The starting design was a 68-residue minibinder with three helices, set against a bacterial CopG family transcriptional regulator.

Target sequence: MNITLKPEIEQFIQAQIATGRYANAEEVISKALKLLEEQDKEYQEWVEETRQKVDVAIAELERGEGLDGETVVMQILDRFQKAREGQEEDE

Starting binder: SLSKFSPEAAAILYEVALKGDIEAIEEIKEILEEKLEDEDLSEEQKEFIKEMIKALEKIEEFLKKLLS

Predicted structure:
Amino acid sequence: MNITLKPEIEQFIQAQIATGRYANAEEVISKALKLLEEQDKEYQEWVEETRQKVDVAIAELERGEGLDGETVVMQILDRFQKAREGQEEDE
Amino acid sequence: SLSKFSPEAAAILYEVALKGDIEAIEEIKEILEEKLEDEDLSEEQKEFIKEMIKALEKIEEFLKKLLS
Repeated sequence: MNITLKPEIEQFIQAQIATGRYANAEEVISKALKLLEEQDKEYQEWVEETRQKVDVAIAELERGEGLDGETVVMQILDRFQKAREGQEEDE
Repeated sequence: SLSKFSPEAAAILYEVALKGDIEAIEEIKEILEEKLEDEDLSEEQKEFIKEMIKALEKIEEFLKKLLS
């Protein structure tokens, strides 16, 4: 299989070889693909765990306890806004 | 009648929001939309799913403004 790489990608690969950690471009690409595979696996595991939590939340709806959905959203957005405002004031 | 979000439901919204990733929010919205098609759900369960989708849409809109 032959691939044409954009100059910036080829330059990055050559820089990685120059570090001495990789013998050639094939090793750099193989490592990158392995890392991509691991990240994708972790994301898919998170998605599946979240799906199960959703299933539980739907099944347990009849409990009737907790917060109003709009209130939960407002609390989340308020936290983001306050964190942003605090960040700006510190700078 | 509309129910309140359980602690588990609220935790889901917080977790998804804190991930700060538009793609992750879209993925969970798709999951909820697929479950909404389940004919075995009660009307209360359907309304709960719709409320979660609305919550995620509001969070997504806010994140898009932060990332733009």

The binder lay along two target helices and the loop between them. It covered a largely nonpolar stripe on one helix (W46, V54, I58, L61) and another on the next (V72, I76, F80), while its N-terminal loop hydrogen-bonded to the backbone of target L67. All structures and effects came from comparing computed models, not from measurements. Swaps always refer to the binder, and the starting design served as the first lead.

The first mutant combined V16->L, beside target W46, with K35->W, replacing a lysine that paired with target D55 and touched I58. The predicted verdict was severely detrimental. No reliable binding pose emerged, so contacts could not explain the loss, though added bulk may have crowded the interface.

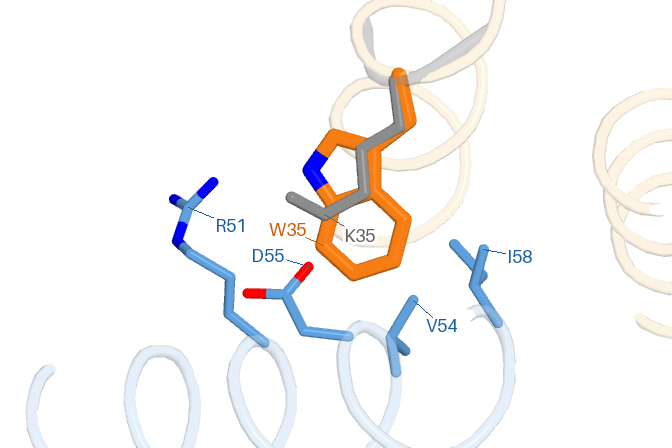
K35->W laid onto the earlier pose near target R51, V54, D55 and I58, with the old side chain gray, the new one orange and target residues blue. Dashes in these pictures mark polar contacts in a single prediction; the text goes by what most predictions agree on, which may be fewer bonds.

Next came F5->L, Y14->F and L32->K. F5 had met target L67, G69 and V72, Y14 target Q75 and I76, and L32 target V54. Put simply, the binder was predicted to stick far less tightly. It could not be placed with confidence; burying a lysine's charge against valine was one possible cause.

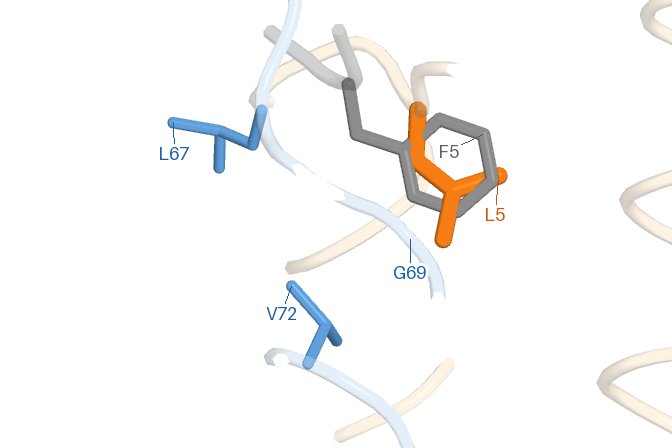
F5->L beside target L67, G69 and V72.

K19->Y and E23->D changed residues that respectively leaned on target W46 and grazed Y43. Modelled binding was essentially unaffected. Both replacements kept those contacts, suggesting a tolerant edge.

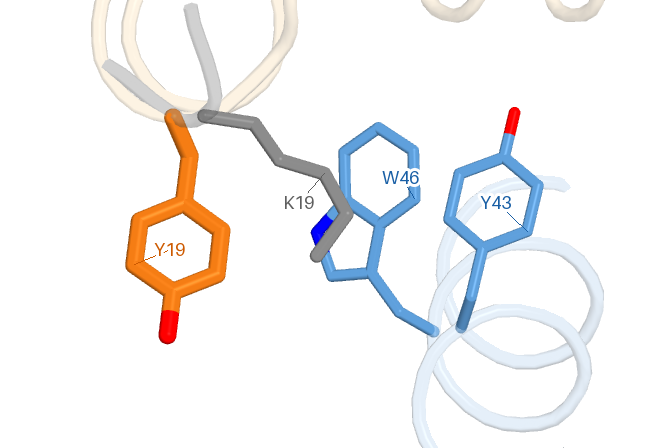
K19->Y beside target Y43 and W46.

A9->G and I31->V trimmed side chains that brushed target A57 and rested on R51, respectively. With the current lead as baseline, predicted affinity stayed about level. Both contacts survived, so the lost methyl groups probably contributed little.

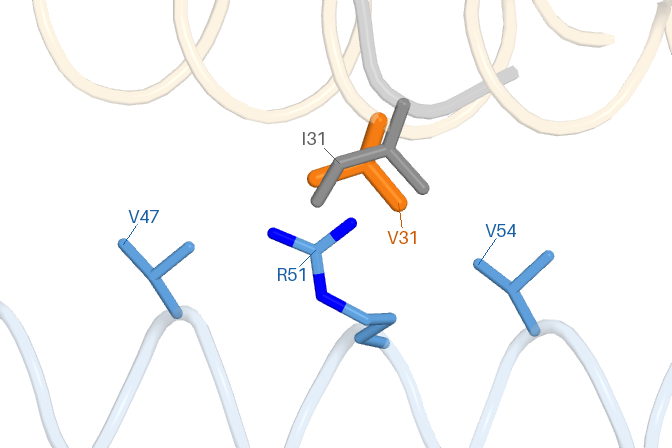
I31->V beside target V47, R51 and V54.

P7->I, A24->M and Q45->V altered residues near target E65, W46 and I58, respectively. This mutant was expected to bind about as avidly as the current lead. I7 reached target E60 and L67, and V45 added target E62, but other binder residues lost touch with target W46 and I58. Gains and losses may have cancelled.

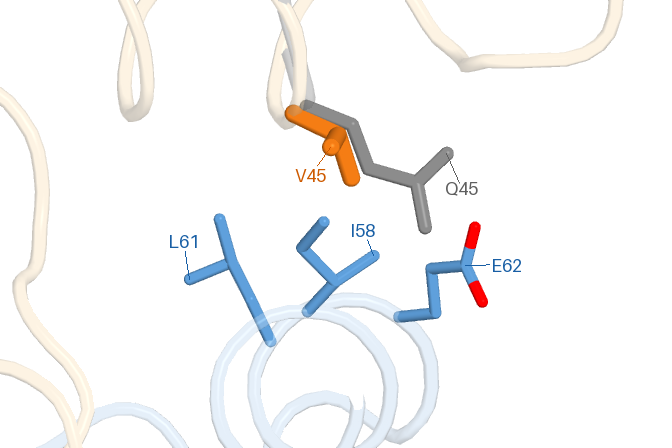
Q45->V near target I58, L61 and E62, with the old binder laid onto the new pose.

E27->W and I31->E replaced residues lying against target V47 and R51, respectively. The complex was predicted to form less readily. W27 spread over target W46, V47, T50 and R51, and E31 made a salt bridge with that arginine, but binder E15 lost its hydrogen bond to target W46. The new contacts perhaps could not repay the loss of isoleucine's nonpolar packing.

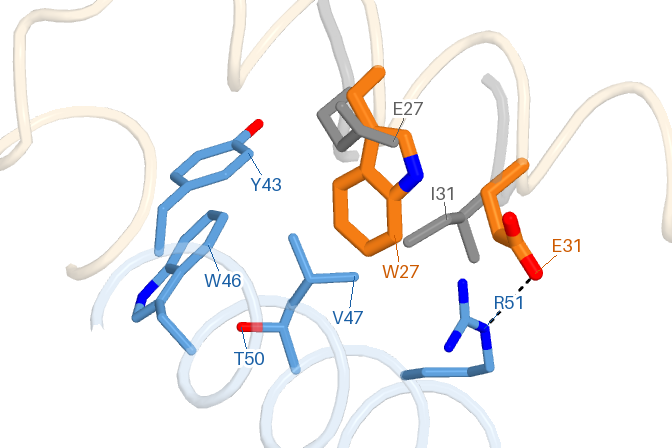
E27->W and I31->E beside target Y43, W46, V47, T50 and R51.

A24->K, at target W46, was paired with F62->E, at target L77 and F80. The computed verdict was beneficial, and this mutant became the current lead. K24 stayed against the tryptophan, while binder E62 kept both neighbours and formed a salt bridge with target R84. Either that charge pairing or lysine's long chain against an aromatic ring could have helped.

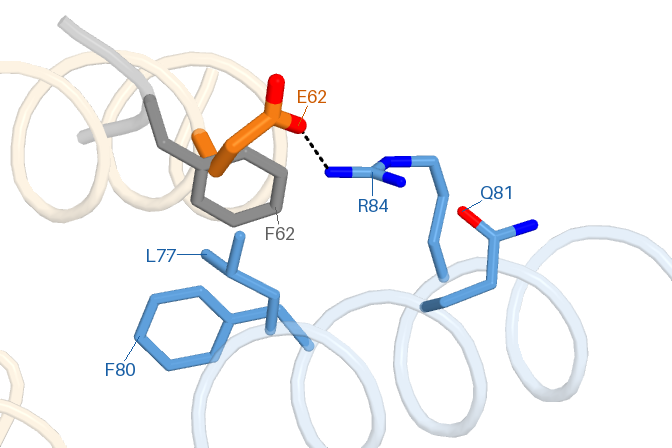
F62->E beside target L77, F80, Q81 and R84.

L18->E and L63->K put charges where leucines had touched target R79 and F80, respectively. In short, the binder was predicted to stick much as before. E18 had no stable partner, whereas K63 still met target F80, probably through its hydrocarbon stem.

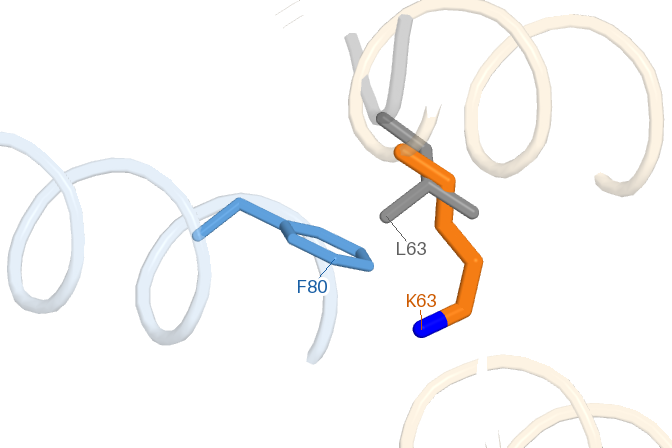
L63->K beside target F80.

I49->V shortened a residue on target I58, and I59->S one on target I76 and F80. Predicted binding was diminished. V49 kept its partner, but S59 lost target I76, as did binder A17. A small polar serine probably covered this hydrophobic patch poorly.

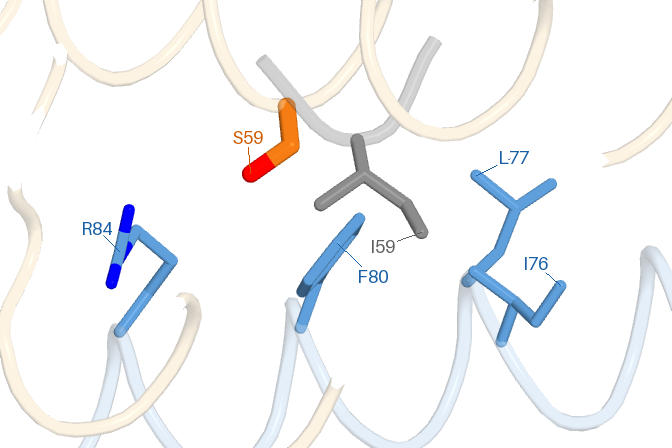
I59->S beside target I76, L77, F80 and R84.

L2->F and S3->G lay in the binder's N-terminal loop, where L2 had no lasting contact and S3 shared a backbone hydrogen bond with target G69. Predicted affinity rose above that of the current lead, and both swaps were carried forward. F2 settled against target G69, E70 and V73, while G3 kept the backbone bond. The ring plausibly supplied a new anchor, with glycine perhaps easing its placement.

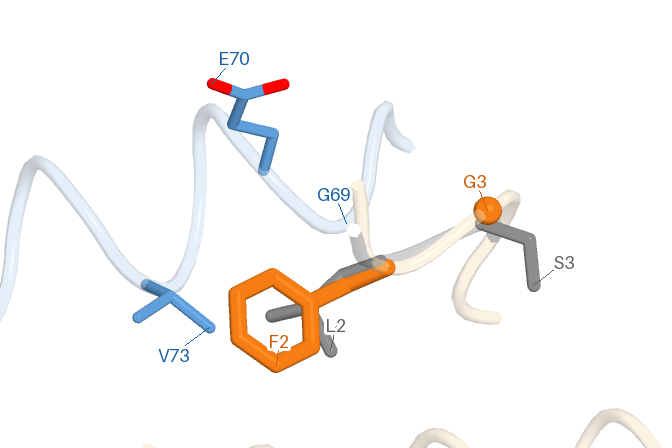
L2->F and S3->G beside target G69, E70 and V73.

F2->N removed that ring, alongside K65->E at a residue that only skimmed target R84. The mutant was expected to bind less avidly than the current lead. N2 found no stable contact and binder E65 remained peripheral, which supported the idea of an anchor without isolating it.

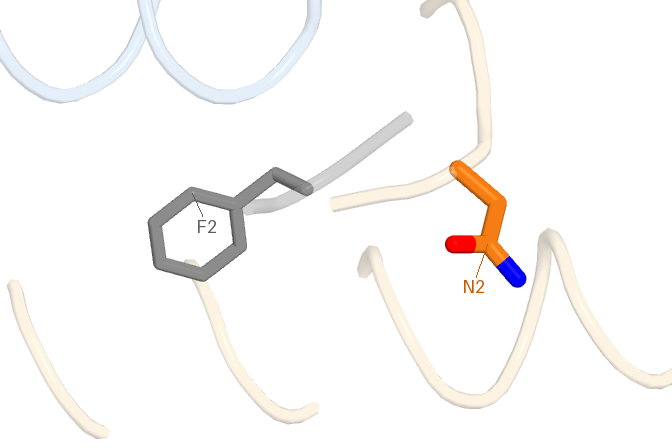
F2->N with the old binder laid onto the new pose and no target residue near enough to draw.

E23->L changed a residue now resting on target Y43, and K35->N the lysine at target D55 and I58. The modelled complex formed about as readily. L23 only grazed the tyrosine, and N35 kept target I58 without the salt bridge, which therefore seemed dispensable.

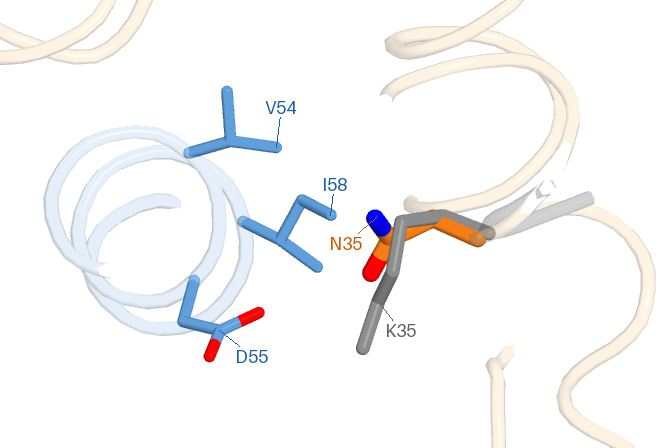
K35->N beside target V54, D55 and I58.

E8->F, L18->E and K35->V followed. E8 had lain along target K53, V56 and A57, near the like charge of E60; L18 had touched target R79, and K35 target D55 and I58. The prediction was strongly detrimental. F8 kept its neighbours, E18 disengaged, and V35 shifted to target R51, which lost its salt bridge with binder E34. Since L18->E and the loss of K35 had each been tolerated in other combinations, suspicion fell on the bulky F8 or on valine, a poor helix former.

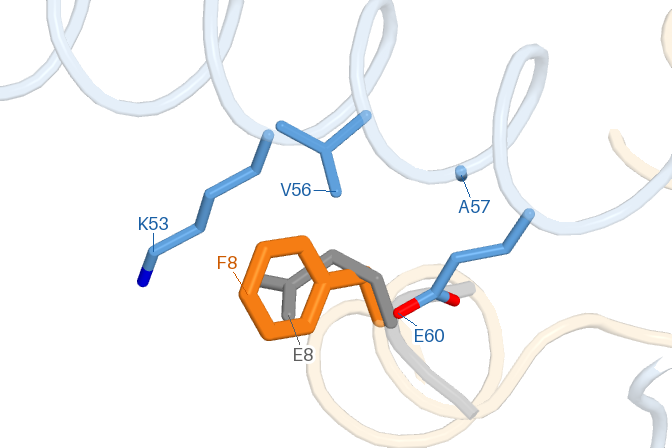
E8->F beside target K53, V56, A57 and E60.

E8->M revisited that site, together with K4->I, at target G66, and Q45->V, whose glutamine touched target I58 and hydrogen-bonded to target E62. Put simply, the binder was predicted to stick more tightly, and it became the current lead. I4, M8 and V45 largely kept their predecessors' neighbours, while binder S6 and P7 gained target L61 and E60, respectively. Flexible methionine may have relieved charge repulsion without a ring's bulk, although the credit could not be separated among the swaps.

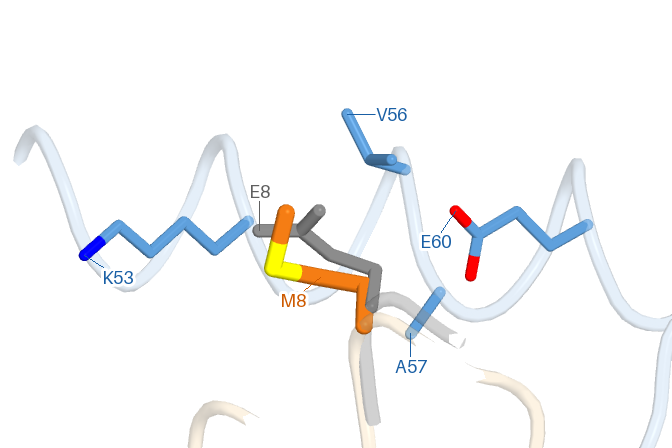
E8->M beside target K53, V56, A57 and E60.

Y14->L removed a tyrosine that hydrogen-bonded to target Q75 and touched I76, while E23->K reversed a charge at target Y43. Computed binding was practically unchanged. L14 merely brushed target I76 and K23 kept its partner, suggesting that neither the hydrogen bond nor the negative charge was essential.

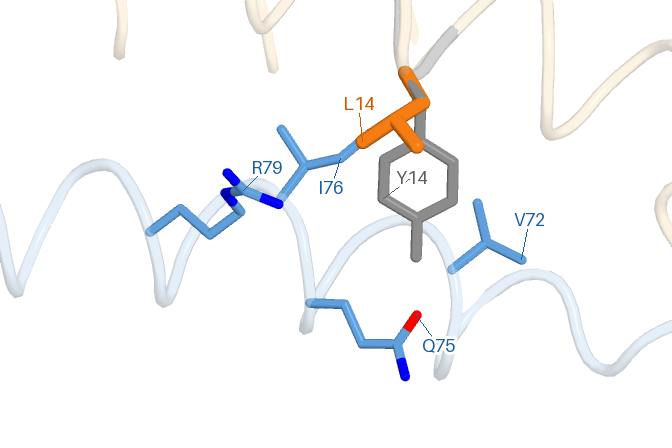
Y14->L beside target V72, Q75, I76 and R79.

E43->P, L63->T and K64->E came together; of the old residues, only L63 had a steady partner, target F80. Predicted affinity stayed near that of the current lead. T63 scarcely reached the ring and the other two remained off the interface, as would fit peripheral positions.

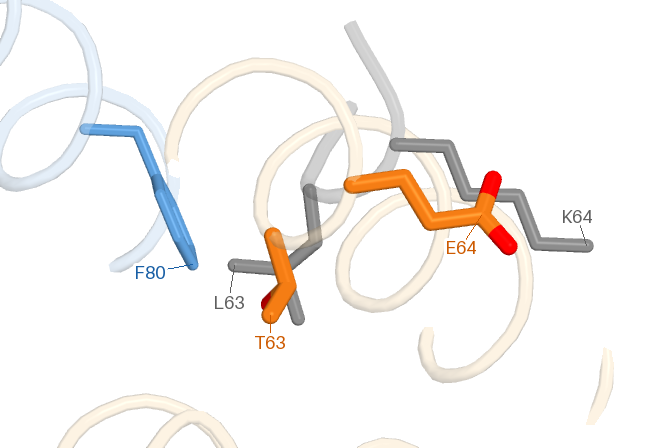
L63->T and K64->E, shown with target F80.

S6->V was combined with L63->Y, again at target F80. S6 had nestled among target A57, E60 and L61, hydrogen-bonding to the alanine's backbone. This mutant was expected to bind less avidly than the current lead. Both new residues kept their neighbours, but V6 could not make the hydrogen bond, and binder Y14 lost target Q75 and I76. The missing hydroxyl was a likely cause, though the larger Y63 may also have shifted the binder.

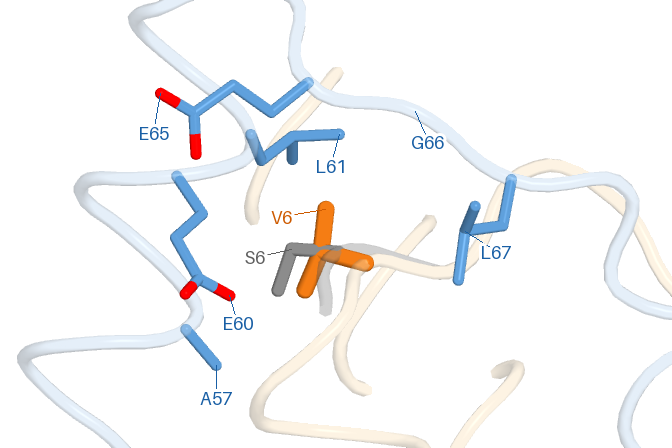
S6->V beside target A57, E60, L61, E65, G66 and L67.

The best design thus carried L2->F, S3->G, K4->I, E8->M, A24->K, Q45->V and F62->E, and was predicted to bind far better than the start, in a confidently modelled pose.

Final binder: SFGIFSPMAAAILYEVALKGDIEKIEEIKEILEEKLEDEDLSEEVKEFIKEMIKALEKIEEELKKLLS

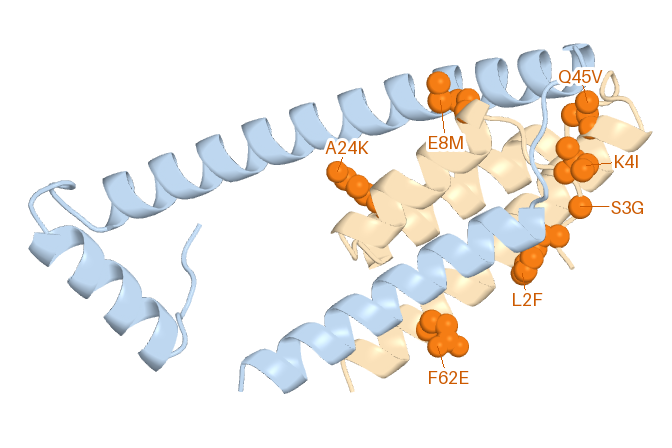
The final complex, with the target pale blue, the binder pale orange and side chains that differ from the start as orange spheres.

Overall, the predictions favored a binder that covered both nonpolar stripes and gripped the target's connecting loop. That grip used an aromatic residue at binder position 2, backbone hydrogen bonds from positions 3 and 5, and a small hydrogen-bond donor at 6. Along the helices, the favored binder had flexible, uncharged M8 near target E60, and hydrophobic I31, V45, F48 and I59. Charge appeared to suit the ends of the interface, with binder K24 at target W46 and binder E62 near target F80, although the salt bridge to R84 did not persist in the final model. Binder positions 14, 23 and 63 allowed some variety. With the caution that swaps were always made in groups, the predictions argued against polar residues at 2 or 59, charges at 31 or 32, tryptophan or valine at 35, phenylalanine at 8, and loss of the hydroxyl at 6.